# Designing a minibinder against a GNAT acetyltransferase

Our target is a GNAT family N-acetyltransferase from an Acidimicrobiia bacterium.

Target sequence: MQAMEDLHIDADDPATPECQSLIDAHLMFARTHTPPGHVHALGSEALGVDGVSFFTARRNGVPIGMAALRDLGDQHAEIKSIHTSAEHRGEGVARSMLEYVIEIAREREMKRLSLETGTQPAFAPARSFFESLGFEVCDPFADYTDNPNSVCMTLVVE

Starting binder: QDELQEYLEEFQEFAAEYSEEADDEFVQELQDEFNEAVEFYENGEYEQFEDLLFDVFISLFSQ

Computed backbone of the complex, before any changes:
């Protein structure tokens, strides 16, 4: 049967229990890897504040992926909190979320999108994917600082 | 491909680095993801392999 269960990607409420479960899984995954002073991942309360847009990918009503867009001012936004549930990895969910969020940024007339990712060799697939979308390494932005384990990347939109 | 094999080798080294320093749940999840990556790679399912690696590593440091 042709899948009529394609991802439904839209704005979502980080306060719901099903979204909180996904957010909590991301926080645990990110915090275990990142030294305590360098964890920037947002909990569900921070994802619900003004200036942060929270999005999910749902399949059959179940959130299986998420991403956030944080407005930094000056037509500049940060992509944050990209996570795919473990059971759905390898299906292209994070790729779809990124493409969606970039289109949202264009609709909002943003000029620049930025993100932080890892510097270790194991992160090369993530860096290569961002590069394929036009992202380039940049100096730390917003409240980020130099960290040997991370690098900032940025995309000029349009 | 040689590039994809390098990704797999780097994943293995990354996971091994955490075997002594992370809690058991993180180590187990990382090992499970590595095993799945090996299966995709050995079965020639390279698109799923790359998507898996992207999903894992973007979650670790995408903030």
């Amino acid at each position: 049967m042709q899948a009529m269960e394609d991802l439904h990607i839209d704005a979502d409420d980080p306060a719901t229990p099903e979204c909180q479960s996904l957010i909590d899984a991301h926080l645990m995954f990110a915090r275990t890897h990142t030294p305590p002073g360098h964890v920037h991942a947002l909990g569900s309360e921070a994802l619900g504040v003004d200036g942060v847009s929270f999005f999910t990918a749902r399949r059959n009503g179940v959130p299986i992926g998420m991403a956030a867009l944080r407005d930094l001012g000056d037509q500049h936004a940060e992509i944050k909190s990209i996570h795919t549930s473990a059971e759905h990895r390898g299906e292209g969910v994070a790729r779809s979320m990124l493409e969606y969020v970039i289109e949202i940024a264009r609709e909002r007339e943003m000029k620049r999108l930025s993100l932080e990712t890892g510097t270790q060799p194991a992160f090369a697939p993530a860096r290569s994917f961002f590069e394929s979308l036009g992202f380039e390494v940049c100096d730390p932005f917003a409240d980020y600082t130099d960290n040997p384990n991370s690098v900032c990347m940025t995309l000029v939109v349009e | 491909q040689d590039e994809l094999q390098e990704y797999l080798e780097e994943f293995q080294e990354f996971a091994a680095e955490y075997s002594e320093e992370a809690d058991d749940e993180f180590v187990q999840e990382l090992q499970d993801e590595f095993n799945e990556a090996v299966e995709f790679y050995e079965n020639g399912e390279y698109e799923q392999f790359e998507d898996l690696l992207f999903d894992v590593f973007i979650s670790l440091f995408s903030q």

Every structure here, and every verdict on whether a swap raises, lowers or preserves binding, is computed rather than measured.

## Step 1: E10A

We begin with E10A in the binder's first helix, where Glu10 rests against target Pro121 and Ala122. Computed against the starting design, it is flat for binding. Alanine reaches both partners, so the carboxylate seems dispensable. The starting design remains our current lead.

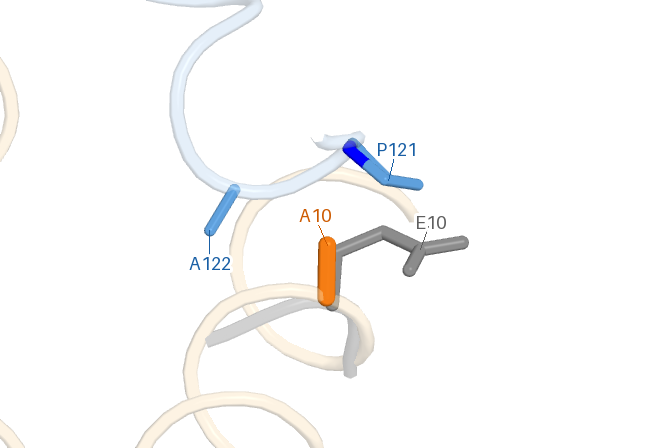
E10A beside target Pro121 and Ala122, with the old side chain gray, the new one orange and the target's residues blue. Each close-up shows one of several predicted models, with close polar atoms joined by dashes; the text counts only contacts that most of the models share.

## Step 2: L52A

In helix 3, L52A trims a leucine that leans on target Arg89. The predicted call: far worse. Alanine only grazes target Gly90, and binder Glu29 loses its salt bridge to Arg89. The leucine may hold that arginine in position, and we keep it.

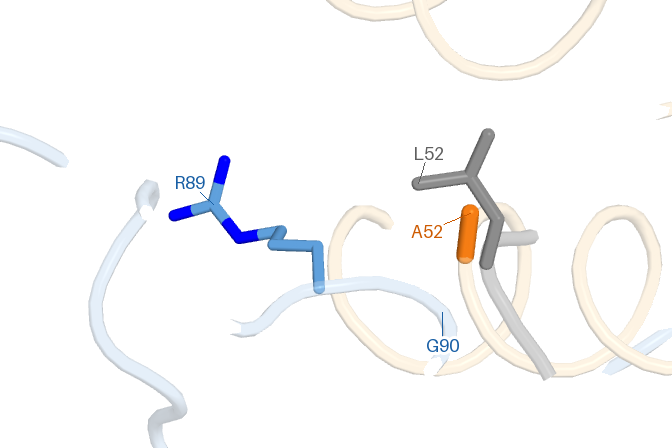
L52A beside target Arg89 and Gly90.

## Step 3: F14L

F14L replaces a helix 1 ring that touches target His33, Gln120, Ala122 and Phe123. For predicted binding, the swap is harmful. Leucine retains only Ala122, suggesting that it takes a broad aromatic face to span this patch. Phenylalanine stays.

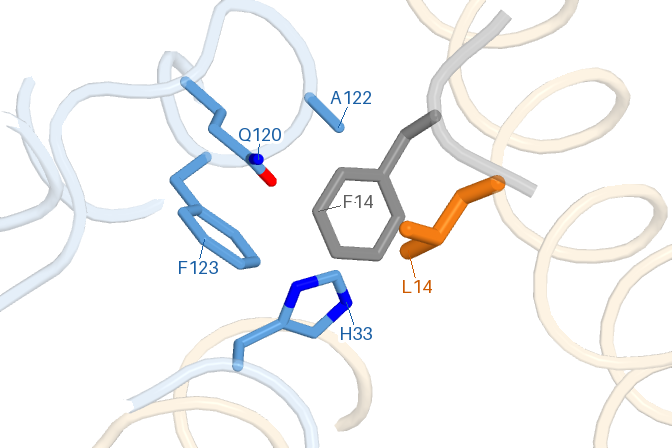
F14L with target His33, Gln120, Ala122 and Phe123.

## Step 4: E10A+L52Y

Now take E10A+L52Y, changing the glutamate beside target Pro121 and Ala122 and the leucine on target Arg89. Against the current lead, the pair computes as negative for binding, so we drop it. Binder Ala10 touches only Pro121. Binder Tyr52 meets target Arg89 and Gly90, but binder Glu29 again loses its salt bridge. Since E10A alone is neutral, suspicion falls on the bulky tyrosine.

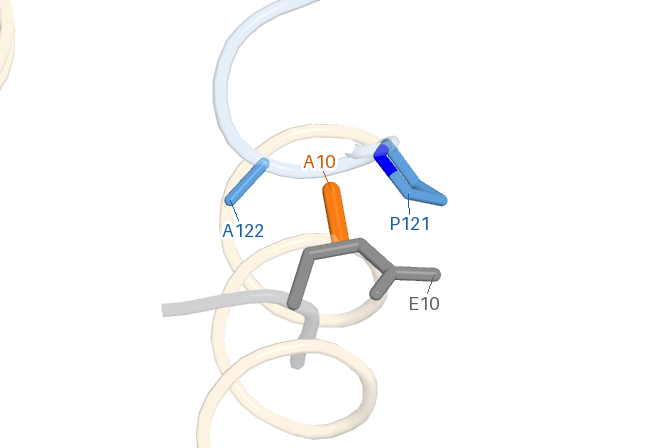
E10A with target Pro121 and Ala122.

## Step 5: F54V

F54V shrinks a helix 3 side chain lying among target Ala94, Leu98, Ala126, Phe129 and Phe130. The predicted call: better, and this becomes the current lead. Valine sits against target Pro125 and Phe129, while binder Asp51 loses its salt bridge to target Arg95. The contacts don't readily explain the gain; perhaps a smaller hydrophobic group lets the helix settle more comfortably.

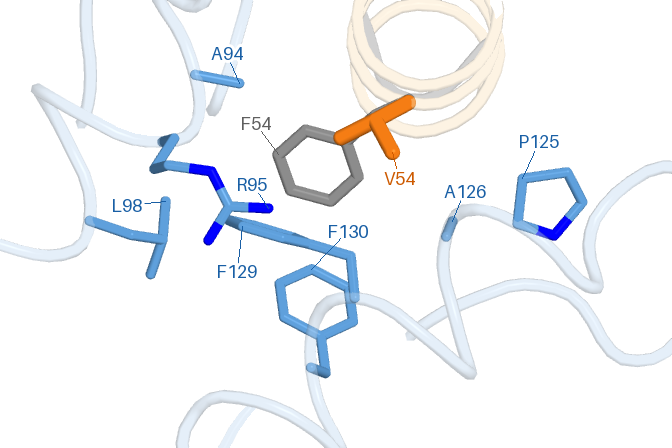
F54V among target Ala94, Arg95, Leu98, Pro125, Ala126, Phe129 and Phe130.

## Step 6: F26A+E33D

In helix 2 we have F26A+E33D. Binder Phe26 lies against target Met28 and Phe29, and binder Glu33 forms a salt bridge with target Arg89. For modelled binding, the pair is beneficial, and both swaps go forward.

Aspartate keeps the bridge, while alanine only skims the ring's former partners. Binder Leu30 now touches target Phe29, and binder Tyr18 hydrogen-bonds to that residue's backbone. Removing the ring may make room for this, but we cannot credit either swap alone.

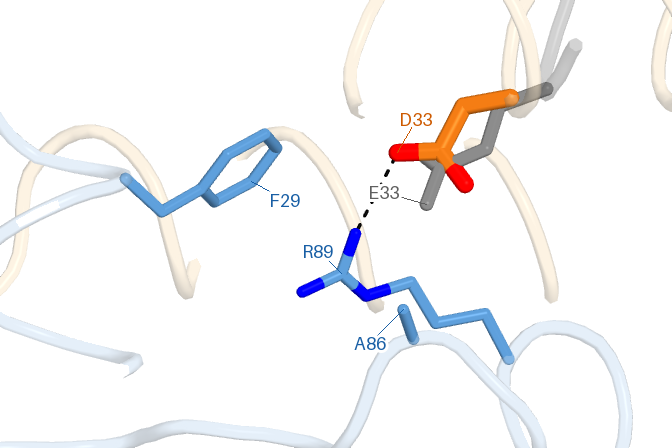
E33D with target Phe29, Ala86 and Arg89.

## Step 7: D55L

D55L changes a helix 3 aspartate that touches target Thr84 and Arg89 and hydrogen-bonds to the backbone of target Gly90 and Ala94. Computed against the current lead, it is strongly negative for binding. The binder can no longer be placed reliably. Leucine's side chain cannot accept hydrogen bonds from backbone amides, so we have probably removed an anchor. Aspartate stays.

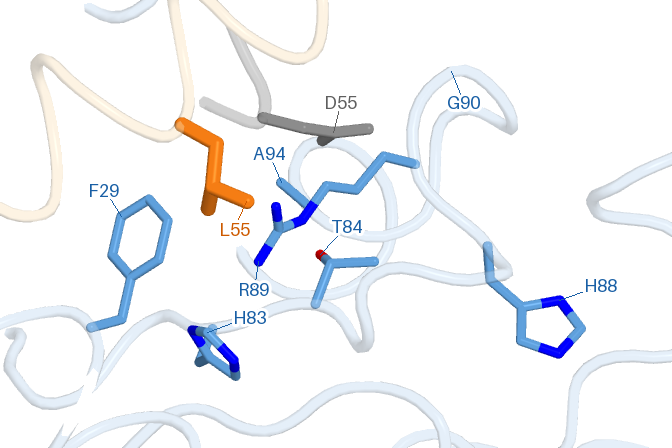
D55L with target Phe29, His83, Thr84, His88, Arg89, Gly90 and Ala94.

## Step 8: S62N

S62N takes us to the binder's tail, where Ser62 touches target Ile82 and its backbone hydrogen-bonds to target His26. The predicted call: better, so S62N joins the current lead. Asparagine instead meets target Ala30, Thr32 and Ala41, hydrogen-bonding to the Ala41 backbone. Binder Leu60 also gains a backbone-to-backbone hydrogen bond with target Arg31. The longer amide side chain plausibly ties the tail to this loop.

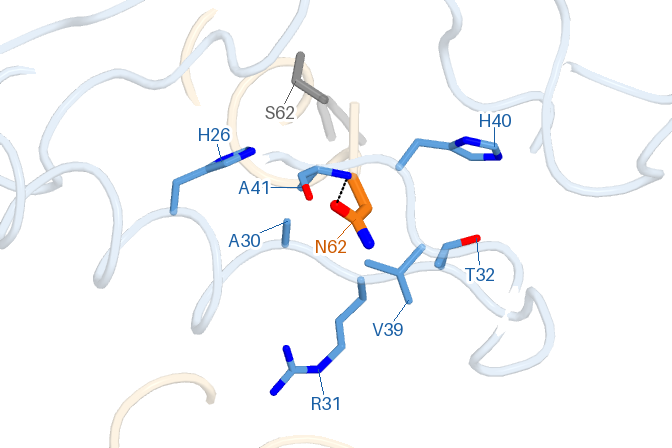
S62N among target His26, Ala30, Arg31, Thr32, Val39, His40 and Ala41.

## Step 9: I58V

I58V shortens a helix 3 isoleucine nestled among target Ile82, Ala126, Phe129 and Phe130. For predicted binding, it is inconsequential. Valine keeps those partners, although binder Val54 loses target Pro125. This hydrophobic pocket apparently accepts either branched residue, and the current lead stands.

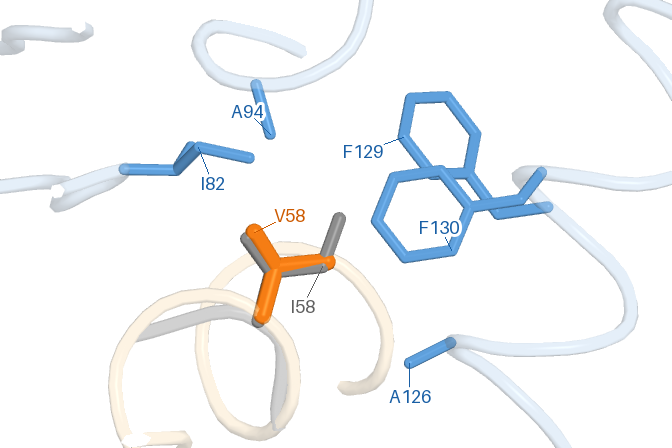
I58V among target Ile82, Ala94, Ala126, Phe129 and Phe130.

## Step 10: F14Y+I58V

F14Y+I58V repeats that pocket swap and adds a hydroxyl to the ring on target Gln120, Ala122 and Phe123. Compared with the current lead, computed binding is flat. Both new residues keep their predecessors' partners, which fits the idea that the aromatic ring is what matters at binder position 14. Neither swap is adopted.

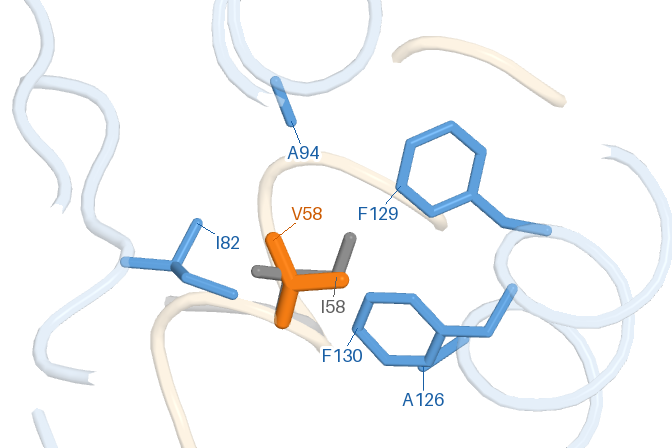
The I58V half of the pair, with target Ile82, Ala94, Ala126, Phe129 and Phe130.

## Step 11: E20K

E20K reverses the charge of a helix 1 glutamate that has no lasting contact with the target. The predicted call: far worse, and we discard it. Lysine finds no stable partner either, yet binder Tyr7 shifts from target Ala124 to Ala122, and binder Tyr18 loses its hydrogen bond to target Phe29. Direct contacts don't explain this; altered electrostatics may reposition the helix.

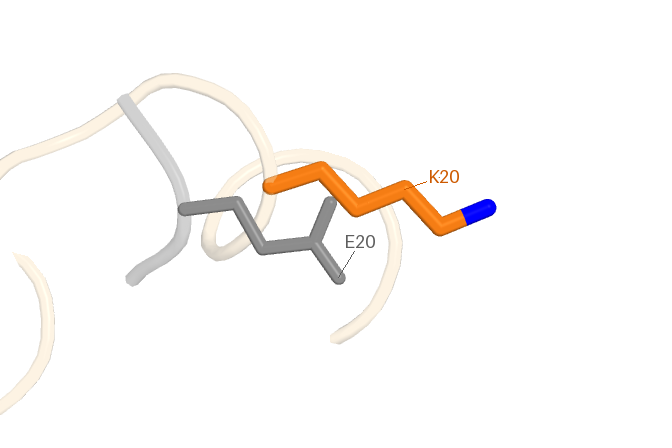
E20K, with no target residue near enough to draw.

## Step 12: E10D

E10D shortens the acidic side chain beside target Pro121 and Ala122. We see no real consequence for predicted binding. Aspartate keeps both contacts, as alanine did by itself, so this position looks permissive. The current lead is unchanged.

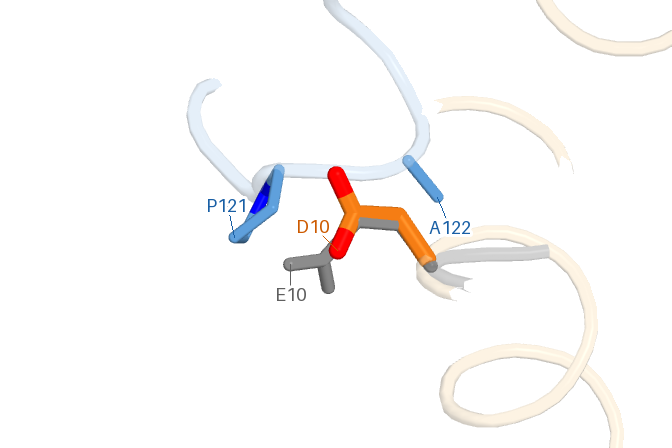
E10D beside target Pro121 and Ala122.

## Step 13: E36K

E36K reverses a charge in helix 2, where Glu36 has no regular target partner. Computed against the current lead, it leaves binding level. Lysine just brushes target Ala86, Glu87 and Arg89, probably too lightly to matter. We stay with glutamate.

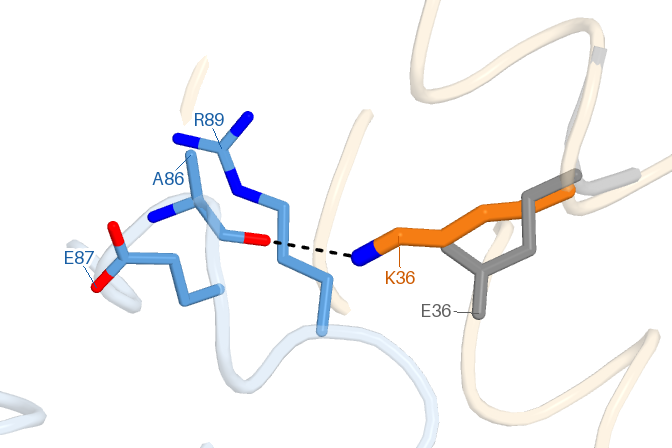
E36K near target Ala86, Glu87 and Arg89.

## Step 14: E17N

Back in helix 1, E17N neutralizes a glutamate that grazes target His33 and Gln120. The predicted call: worse, so we leave it behind. Asparagine makes no persistent target contact, and binder Leu52 loses target Gly90. That explains little; the cost could lie in the missing charge or in asparagine's low helix propensity.

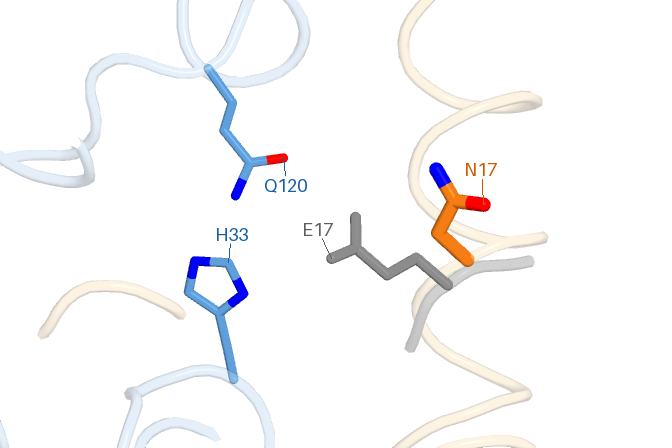
E17N near target His33 and Gln120.

## Step 15: Q5E+I58V

Q5E+I58V changes a helix 1 glutamine with no consistent target contact, together with the isoleucine in the pocket by target Phe129. For modelled binding, the pair is harmful, and neither swap is kept. Valine holds the same pocket and binder Glu5 stays unengaged, but binder Tyr18 and Leu60 both lose target Arg31. I58V alone is neutral, which points to Q5E or the combination, presumably acting indirectly.

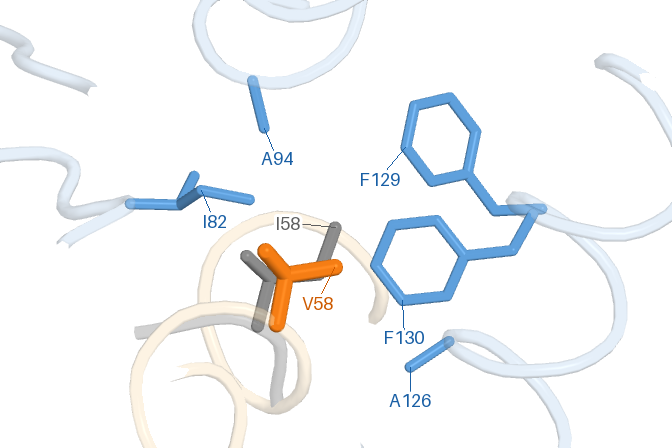
I58V from this pair, with target Ile82, Ala94, Ala126, Phe129 and Phe130.

## Step 16: F14E+L60A

Consider F14E+L60A. Binder Phe14 covers target Gln120, Ala122 and Phe123, while Leu60, ending binder helix 3, touches target Phe29 and Phe123 and pairs backbones with target Arg31. Against the current lead, the computed effect on binding is strongly negative, and we reject both. Glutamate keeps only Ala122; alanine reaches target Phe29, His33 and Phe123 but loses the backbone bond. Reduced hydrophobic cover around Phe123 is a likely cause, though we cannot divide the blame.

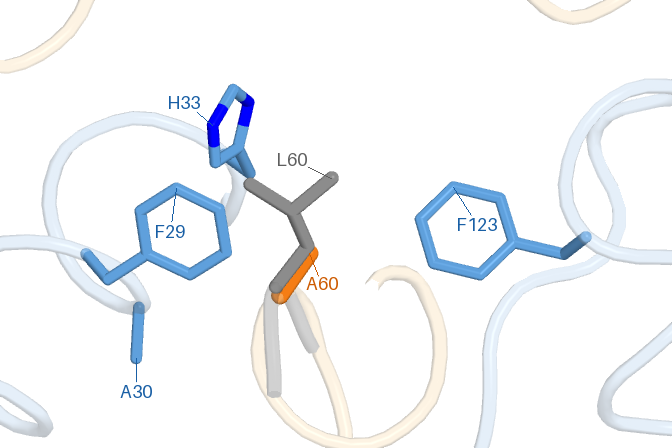
L60A with target Phe29, Ala30, His33 and Phe123.

## Step 17: E21R

E21R puts arginine in place of a helix 1 glutamate that lightly touches target His33. The predicted call: far worse, so glutamate stays. Arginine touches His33 just as lightly, but as with E20K, binder Tyr7 shifts and binder Tyr18 loses its hydrogen bond. The resemblance suggests that positive charge here disturbs how the helix sits.

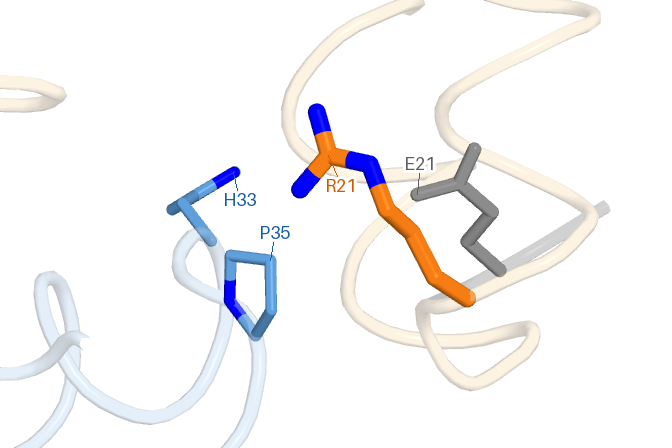
E21R near target His33 and Pro35, with the old binder overlaid on the new pose.

## Step 18: Q63F

Q63F changes the binder's C-terminal glutamine, which lies against target Lys80, bonds to it through its own backbone, and hydrogen-bonds to the backbone of target Glu116. The swap is predicted to harm binding, and we pass on it.

Phenylalanine keeps the Lys80 hydrogen bond and spreads over target Ala30, Thr34 and His38 through Ala41. However, the Glu116 bond goes, as does binder Tyr18's hold on target Phe29 and Arg31. The new packing apparently cannot repay those losses.

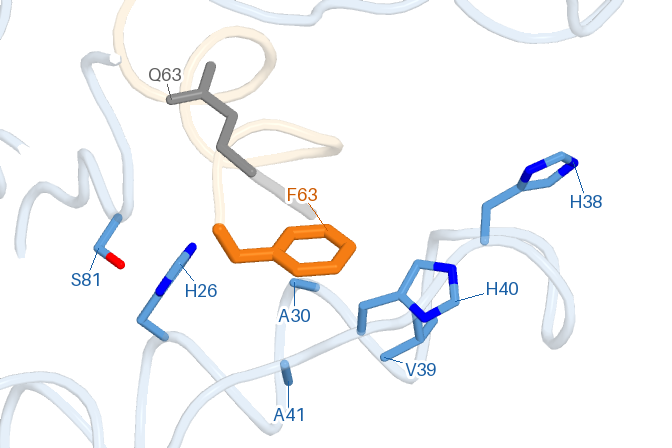
Q63F among target His26, Ala30, His38, Val39, His40, Ala41 and Ser81.

## Step 19: L60H

L60H replaces the leucine that touches target Phe29 and Phe123 and shares a backbone hydrogen bond with target Arg31. Computed against the current lead, it is strongly negative for binding, so leucine stays. Histidine keeps only Phe29, and binder Tyr18 loses its hydrogen bond to that residue. A polar ring probably fits poorly between these hydrophobic partners.

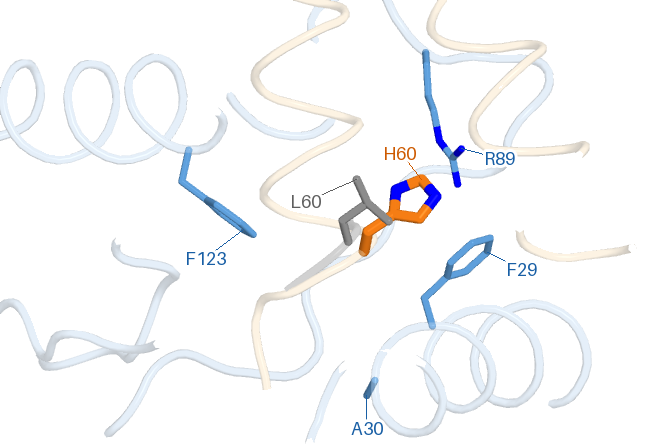
L60H with target Phe29, Ala30, Arg89 and Phe123.

## What this target wants from a binder

Our best design carries F54V, F26A+E33D and S62N. It is predicted to bind far better than the start, with a confidently modelled interface.

Final binder: QDELQEYLEEFQEFAAEYSEEADDEAVQELQDDFNEAVEFYENGEYEQFEDLLVDVFISLFNQ

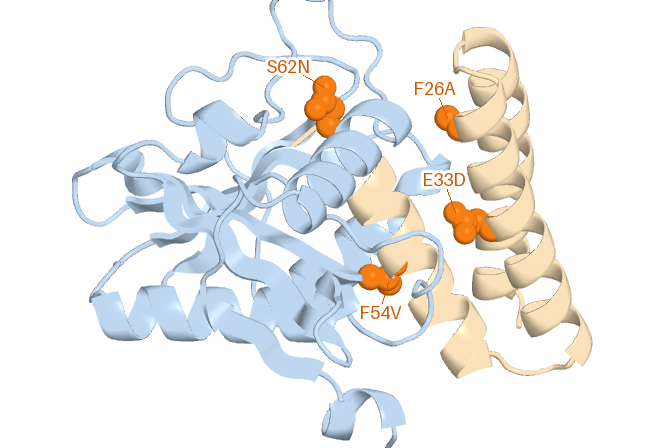
The whole final complex, with the target pale blue, the binder pale orange and the side chains that differ from the start as orange spheres.

So what do the predictions favor? On binder helix 3, they favor Asp55 to hydrogen-bond with the target backbone at Gly90 and Ala94, Leu52 against target Arg89, and Leu60 between target Phe29 and Phe123. Near target Phe129, they favor modest branched side chains: valine over phenylalanine at binder position 54, and isoleucine or valine at 58. Binder Phe57 and Phe61 also contact target Phe123, though no step tests them.

Elsewhere on the binder, they favor an aromatic ring at 14, Ala26 together with Asp33, and the amides Asn62 and Gln63 to reach target backbone groups. Binder Glu29 and Asp33 supply salt bridges to target Arg89, while binder positions 10 and 36 tolerate the swaps we have seen.

The predictions argue against leucine at binder position 55, a much smaller or larger residue at 52, histidine at 60 and phenylalanine at 63. They also favor leaving binder Glu17, Glu20 and Glu21 acidic, and especially avoiding positive charge at 20 and 21, even though these residues hardly meet the target.